The target is an arsenate reductase from Bacteroidota, and the binder is an antibody Fv. The site is mostly helical, with one stretch near the start of the target's sequence, another near its end, and neighbouring loop and strand residues.

Target sequence: MITLLHNPACSKSSCAMDYSLQFPGLAIQTRWYVQDPLSKTELQELVQKLQLPAREIVRITEKDFIAQFGTETLDEETYLDILVQQPQFLQRPILIDGNTAFIGRPPELILDYLSAKAQA

Starting design: VH: QVQLLESGGKLVKPGGSLRLSCAASGFTIGQSSMIWIRQAPGKGLEWISYIYLPVDETIYADSLMGRFTISRDNAKNSLYLQMNSLRTEDTAVYYCARKYYKDDEDSDDTIVKYHWGQGTLVTVSS VL: DIVMTQSPLSLPVTPGEPASISCRSSQSLLLSNGKNYLEWYLQKPGQSPQLLIYLASNRASGVPDRFSGSGSGTDFTLKISRVEAEDAGVYYCMQTLLVRVTFGGGTKVEIK

Predicted structure:
């Protein structure tokens, strides 16, 4: 089961949705993470799957983020607490496949992953 | 300066084995999407295999599955193609290529294109 | 696999004259982001393929402006406005929509 973390307000996330439609033989589910936010436990699991610091899954260069939190590096737990309360700051799109995850930026990374899965 | 340098091509008898190398500089190979492509003398270009980010999984051309294996060595920043049970039709120049991505947080101006190495010649003949 | 069909197979050209090469794909290379996942290459004798055009219409760095790519969906064209002697070689189109990249059969451009 492949899960796509999606924000329909984001053009790159919407491109990833289009790519998923190109491969109807793959079991892909979509999570609208702003309307259906990830729990702290889910975010901790996501960071483990990504093998990245929590800072890497936060939109730290977004103007509203900087206005609220500045530009200094925060604790791992602080980033997760921010994402629990303000899920719009989650970097997107993100693809999750079992114990593996990656950030699909640019969205062609998702296209290539799905293409490889469909052609395997 | 991004460079890909293939090596290891030589003359091998049918049934033999050979390992090709693709050494990368100017980028980290462990975070890249890579392909192998070959070109038989006087013929067109043929895709052989792909390794994709971030899961380090591979796919192969159907006719070559089982005889060729991709591997990588992140410490040497290198990709390898192990070729076994070689046949005369495997005679070709072998290229590695890297799929390059550039993204901008605030823009849809992405660049997606391939960078190719110089190629290495494999000849399979008795 | 996406089949790429290229024409003509051979194209003799007088220096200074225009040239046009066609490439057709068996399925659309256009996605909703407005991008066409097609590249054009020139392979000169004894050399590796050289990228000319990426994403159907963007010239690669160092490629002269006499080369242009156009088209969308399933039909693509490479144009050379004024052919020079150094343009001789085999031209290939390549789809990059799927990771199993596929190539056109090639167009041999010869300078008369």
């Amino acid at each position: 089961m492949i899960t796509l973390l999606h924000n329909p307000a984001c053009s790159k996330s919407s491109c990833a949705m289009d790519y998923s439609l190109q491969f109807p033989g793959l079991a892909i589910q979509t999570r609208w993470y702003v309307q259906d936010p990830l729990s702290k436990t889910e975010l901790q699991e996501l960071v483990q799957k990504l093998q990245l610091p929590a800072r890497e899954i936060v939109r730290i260069t977004e103007k509203d983020f900087i206005a609220q939190f500045g530009t200094e590096t925060l604790d791992e737990e602080t980033y997760l607490d921010i994402l629990v309360q303000q899920p719009q700051f989650l970097q997107r799109p993100i693809l999750i496949d079992g114990n593996t995850a990656f950030i699909g930026r640019p969205p062609e990374l998702i296209l290539d992953y799905l293409s490889a899965k469909a052609q395997a | 300066q991004v460079q890909l340098l293939e090596s290891g091509g030589k003359l091998v008898k049918p049934g033999g084995s050979l390992r090709l190398s693709c050494a990368a500089s100017g980028f980290t190979i462990g975070q890249s999407s890579m392909i192998w492509i070959r070109q038989a003398p006087g013929k067109g270009l043929e895709w052989i295999s792909y390794i994709y980010l971030p899961v380090d999984e591979t796919i192969y051309a159907d006719s070559l599955m089982g005889r060729f294996t991709i591997s990588r060595d992140n410490a040497k920043n290198s990709l390898y193609l192990q070729m076994n049970s070689l046949r005369t039709e495997d005679t070709a120049v072998y290229y590695c290529a890297r799929k390059y991505y550039k993204d901008d947080e605030d823009s849809d101006d992405t660049i997606v294109k391939y960078h190719w190495g110089q190629g290495t010649l494999v000849t399979v003949s008795s | 696999d996406i089949v790429m069909t290229q024409s003509p197979l051979s194209l003799p050209v007088t220096p200074g004259e225009p040239a046009s090469i066609s490439c057709r794909s068996s399925q659309s290379l256009l996605l909703s982001n407005g991008k066409n996942y097609l590249e054009w290459y020139l392979q000169k004798p004894g050399q590796s393929p050289q990228l000319l055009i990426y994403l159907a219409s963007n010239r690669a760095s160092g490629v002269p402006d006499r080369f242009s790519g156009s088209g969308s969906g399933t039909d693509f064209t490479l144009k050379i406005s004024r052919v020079e002697a150094e343009d001789a070689g085999v031209y290939y189109c390549m789809q990059t929509l799927l990771v199993r990249v596929t190539f056109g059969g090639g167009t041999k451009v010869e300078i008369k």

Every structure and binding verdict here comes from computation, not experiment. H: and L: mark the binder's heavy and light chains, unprefixed residues are the target's, and numbering is sequential along each chain. Each round is compared with the parent, the best design so far.

## Round 1: CDR-L3

Q: Is L:L98A + L:R100T predicted to be beneficial, detrimental or neutral?

A: Highly detrimental. In the parent, L:L98 rests against F23 and Q119, and L:R100 hydrogen-bonds with Q119. Shorter side chains may lose that reach, but the variant cannot be placed reliably, and neither swap can be blamed alone.

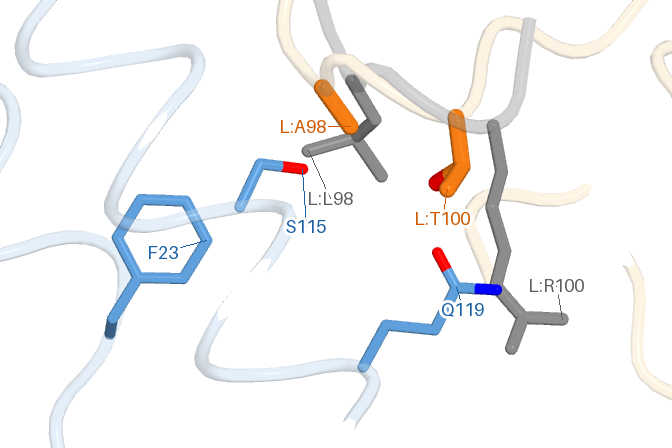
L:L98A + L:R100T near F23, S115 and Q119, with old side chains gray, new ones orange and target residues blue. Only one of the repeated predictions is pictured each time, with dashes for its possible hydrogen bonds; a bond that most other predictions lack is treated as absent in the text.

## Round 2: CDR-L3

Q: True or false: with L:L98K, predicted binding falls below the parent's.

A: True, far below. No dependable binding mode emerges. Leucine's branched, nonpolar side chain probably suits the F23 ring better than flexible, charged lysine does.

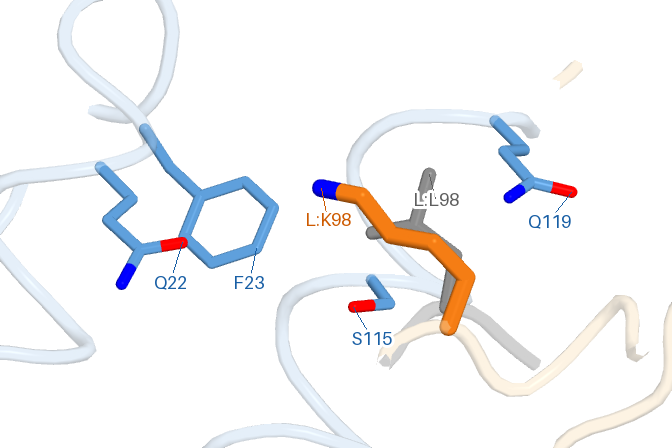
L:L98K near Q22, F23, S115 and Q119.

## Round 3: CDR-L1 and CDR-L3

Q: L:Y37F + L:L97Y, keep or toss?

A: Toss; predicted binding worsens sharply. Phenylalanine lacks the hydroxyl through which L:Y37 bonds to Y19 and E108, while tyrosine adds bulk where L:L97 meets L111. Either could matter, and the modelled complex is too uncertain to say which.

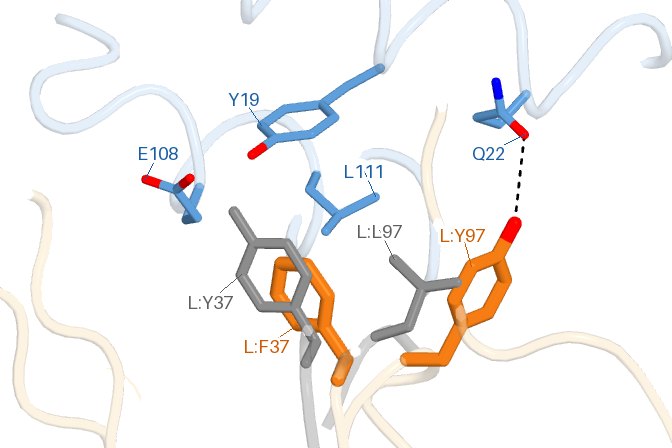
L:Y37F + L:L97Y near Y19, Q22, E108 and L111.

## Round 4: CDR-H3 and CDR-L1

Q: Does H:E105Y + L:L31Y strengthen or weaken the modelled association?

A: It weakens it greatly. Tyrosine cannot make H:E105's salt bridges to R92 and R105, and may crowd the spot L:L31 occupies among Y19, Q22 and L111. With no trustworthy structure, both explanations remain guesses.

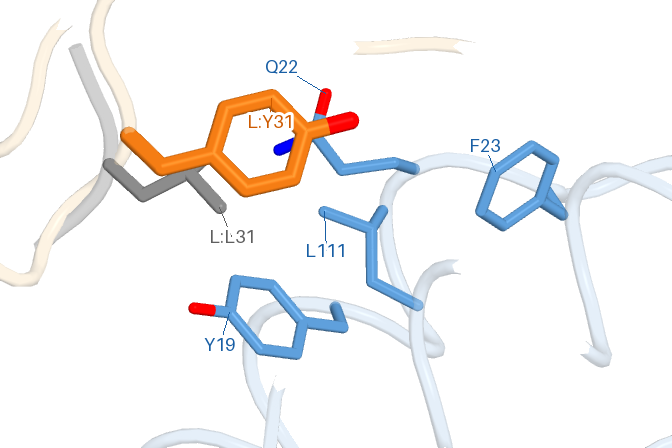
L:L31Y near Y19, Q22, F23 and L111.

## Round 5: CDR-H2 and CDR-L1

Q: Is H:Y50D + L:L31Q likely to strengthen binding?

A: No, it is predicted to weaken it, and the binder's position is again uncertain. A charge replaces the ring lying against A116, and an amide replaces the leucine beside Y19 and L111. Both patches plausibly prefer nonpolar partners, though the swaps are not separated.

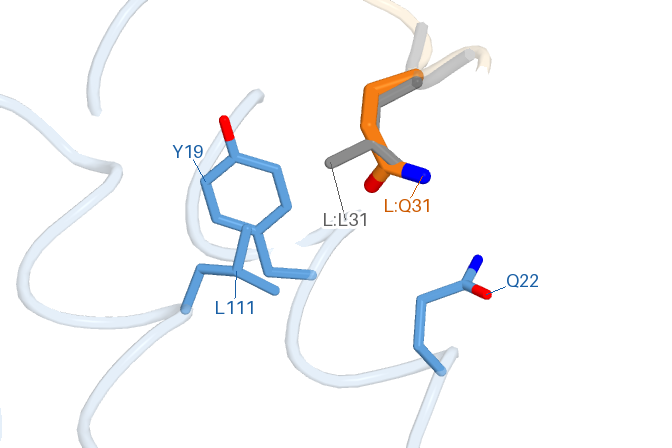
L:L31Q near Y19, Q22 and L111.

## Round 6: CDR-H3

Q: Does H:D108T help or hurt?

A: Neither; predicted binding is about the same. Aspartate's hydrogen bond to S11 becomes a simple touch from threonine, and H:D103 stops nestling against K12. That hydrogen bond appears dispensable. The starting design remains the parent.

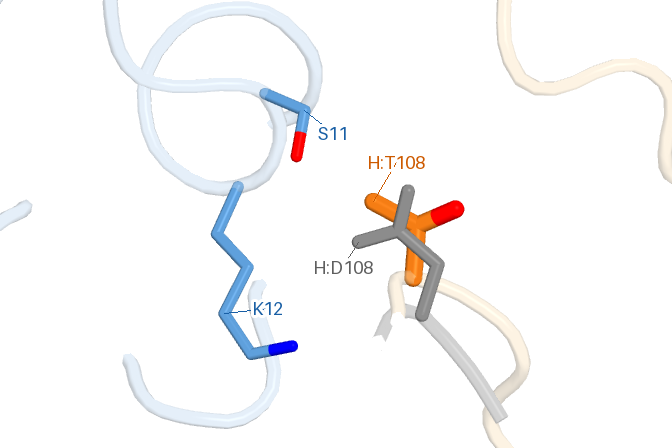
H:D108T near S11 and K12.

## Round 7: CDR-L1

Q: Which label fits L:N33F: beneficial, detrimental or neutral?

A: Beneficial, by prediction. Asparagine's hydrogen bond to Y19 goes, but the ring settles against S11 and C15, and L:S32 also reaches C15. Covering this small-residue patch seems to outweigh both that loss and a lost backbone hydrogen bond between L:R100 and Q119. The swap joins the parent.

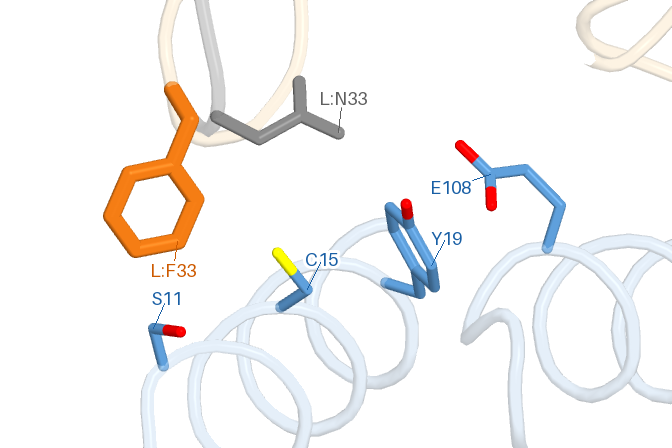
L:N33F near S11, C15, Y19 and E108.

## Round 8: CDR-H3

Q: True or false: H:Y101R is expected to bind less well than the parent.

A: True, much less well. Tyrosine lies across P106, E108 and L109 and hydrogen-bonds to D112. Arginine might seem suited to those acids, yet it yields no reliable complex. The ring's fit probably matters more than added positive charge.

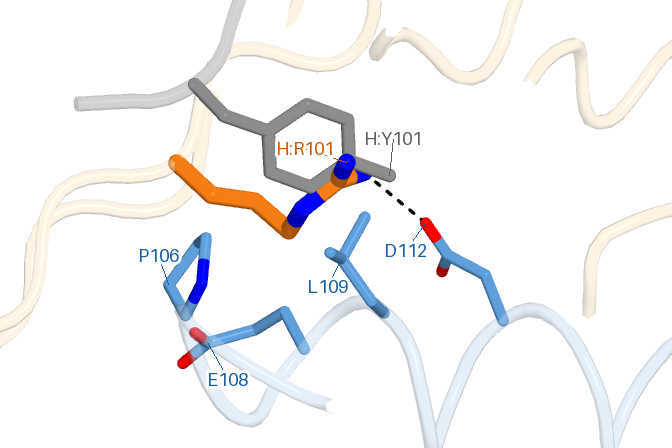
H:Y101R near P106, E108, L109 and D112.

## Round 9: CDR-L3

Q: Going by predicted binding, do we keep or toss L:L98R?

A: Toss; it is far worse. Arginine still touches F23, as leucine does, so the contacts alone do not explain the drop. Together with the lysine result, it suggests that this spot wants a nonpolar side chain.

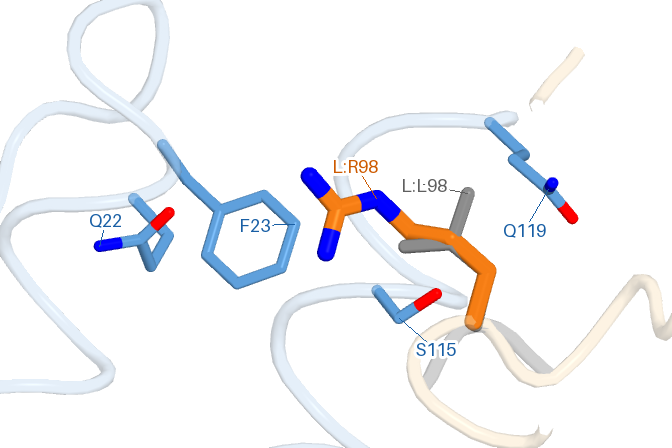
L:L98R near Q22, F23, S115 and Q119.

## Round 10: CDR-L3

Q: Does L:L97K + L:R100K weaken or strengthen the predicted association?

A: It strengthens it, and both swaps carry forward. Where leucine sat against L111, L:K97 only grazes Q22, L111, D112 and S115. L:K100 brushes Q119 more lightly than arginine did, and L:S32 no longer rests against D18. These looser contacts do not explain the gain, and neither lysine can claim it alone.

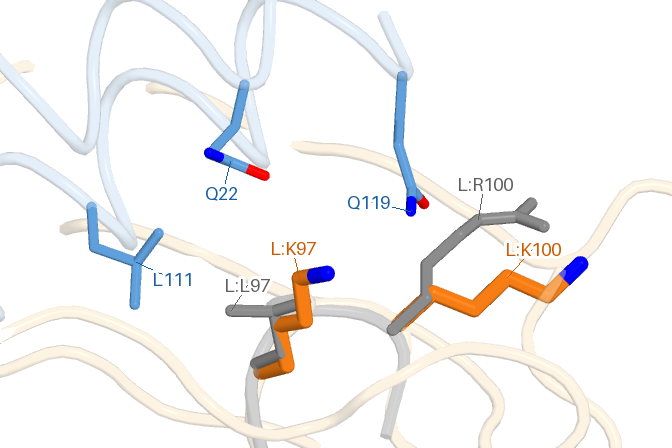
L:L97K + L:R100K near Q22, L111 and Q119.

## Round 11: CDR-H3

Q: Is H:S107D likely to improve binding?

A: No, the prediction is weaker binding. Serine's backbone hydrogen bond with K12 gives way to a salt bridge with K12 and a hydrogen bond to S11, and H:I59 gains contact with A116. However, H:D103 loses its packing and salt bridge with R105, and H:D108 loses its bond to S11. Another acid may unsettle this already acidic loop.

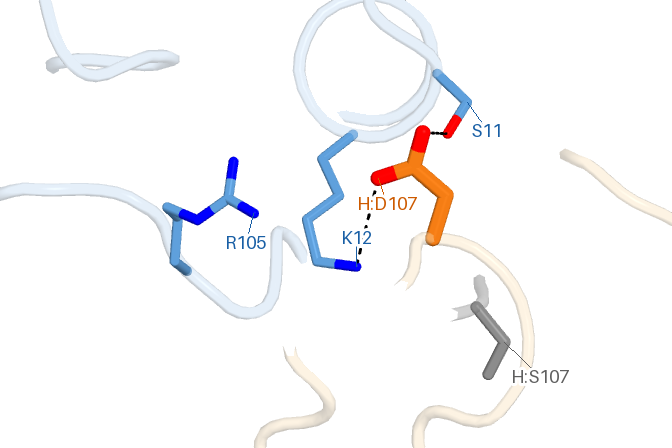
H:S107D near S11, K12 and R105.

## Round 12: CDR-H3

Q: Does H:V112L help or hurt?

A: It hurts predicted binding badly. Leucine meets E108 as valine does, but H:T110 loses its hydrogen bond to E108, and H:V55 leaves T100. The longer side chain may nudge the binder out of position.

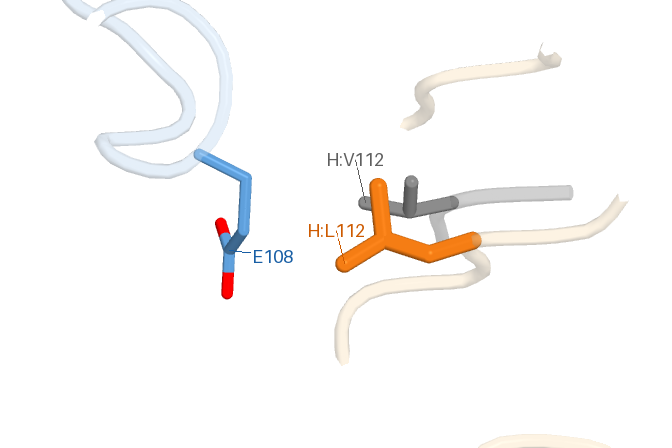
H:V112L near E108.

## Round 13: CDR-H1

Q: Would you call H:S33N beneficial, detrimental or neutral?

A: Beneficial in the model, so it joins the parent. Neither serine nor asparagine touches the target steadily. The changes appear in CDR-H2, where H:Y52 gains A116 and H:P54 gains F102 and Y113, while H:V55 lets go of Y113. The effect is probably indirect, through the seating of that loop.

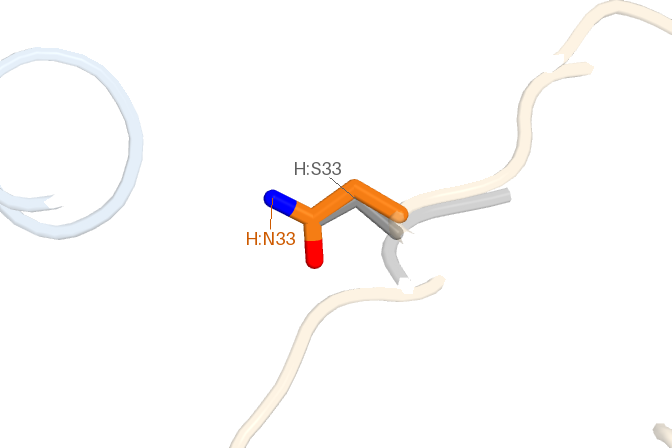
H:S33N, with no target residue close enough to be drawn.

## Round 14: CDR-H3

Q: True or false: H:T110D lowers predicted binding.

A: False; it stays about level, and the parent stands. Aspartate keeps threonine's contact with P106 and adds a salt bridge to K12. But the hydrogen bond to E108 becomes a close approach of like charges, and H:E105 loses its salt bridge to R105. Gains and losses seem to cancel.

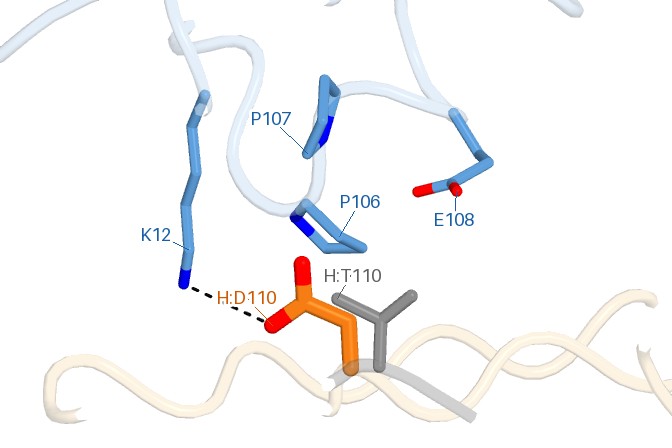
H:T110D near K12, P106, P107 and E108.

## What the target wants

The best design carries H:S33N + L:N33F + L:L97K + L:R100K. It is predicted to bind far better than the start, with a confidently modelled interface in which L:K97 hydrogen-bonds to Q22.

Final design: VH: QVQLLESGGKLVKPGGSLRLSCAASGFTIGQSNMIWIRQAPGKGLEWISYIYLPVDETIYADSLMGRFTISRDNAKNSLYLQMNSLRTEDTAVYYCARKYYKDDEDSDDTIVKYHWGQGTLVTVSS VL: DIVMTQSPLSLPVTPGEPASISCRSSQSLLLSFGKNYLEWYLQKPGQSPQLLIYLASNRASGVPDRFSGSGSGTDFTLKISRVEAEDAGVYYCMQTKLVKVTFGGGTKVEIK

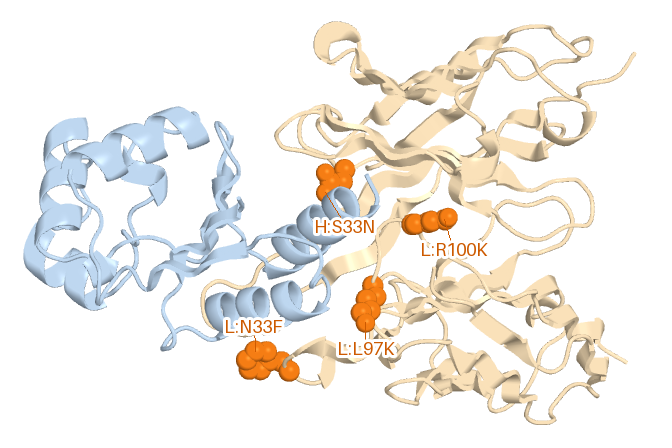
The final complex, with the target pale blue, the binder pale orange and side chains that differ from the start as orange spheres.

The predictions favor shape-matched aromatic and nonpolar side chains: phenylalanine at L:33 against S11 and C15, leucine at L:98 against F23, tyrosine at H:101 over P106 and L109, and compact valine at H:112 beside E108. Asparagine at H:33 seems to help CDR-H2 meet F102, Y113 and A116, and the lysines at L:97 and L:100 are favored as a pair. L:L31, L:Y37, H:Y50 and H:E105 look worth keeping, though they were changed only alongside other swaps.

Complementary charges complete the modelled interface, with H:D103 and H:E105 facing the basic K12/R105 patch, H:K99 meeting D112 and L:K35 meeting E108. H:108 and H:110 tolerate some change. The predictions argue against positive charge at L:98 or H:101, extra bulk at H:112, and an acid at H:107, where a new salt bridge comes at the expense of existing contacts.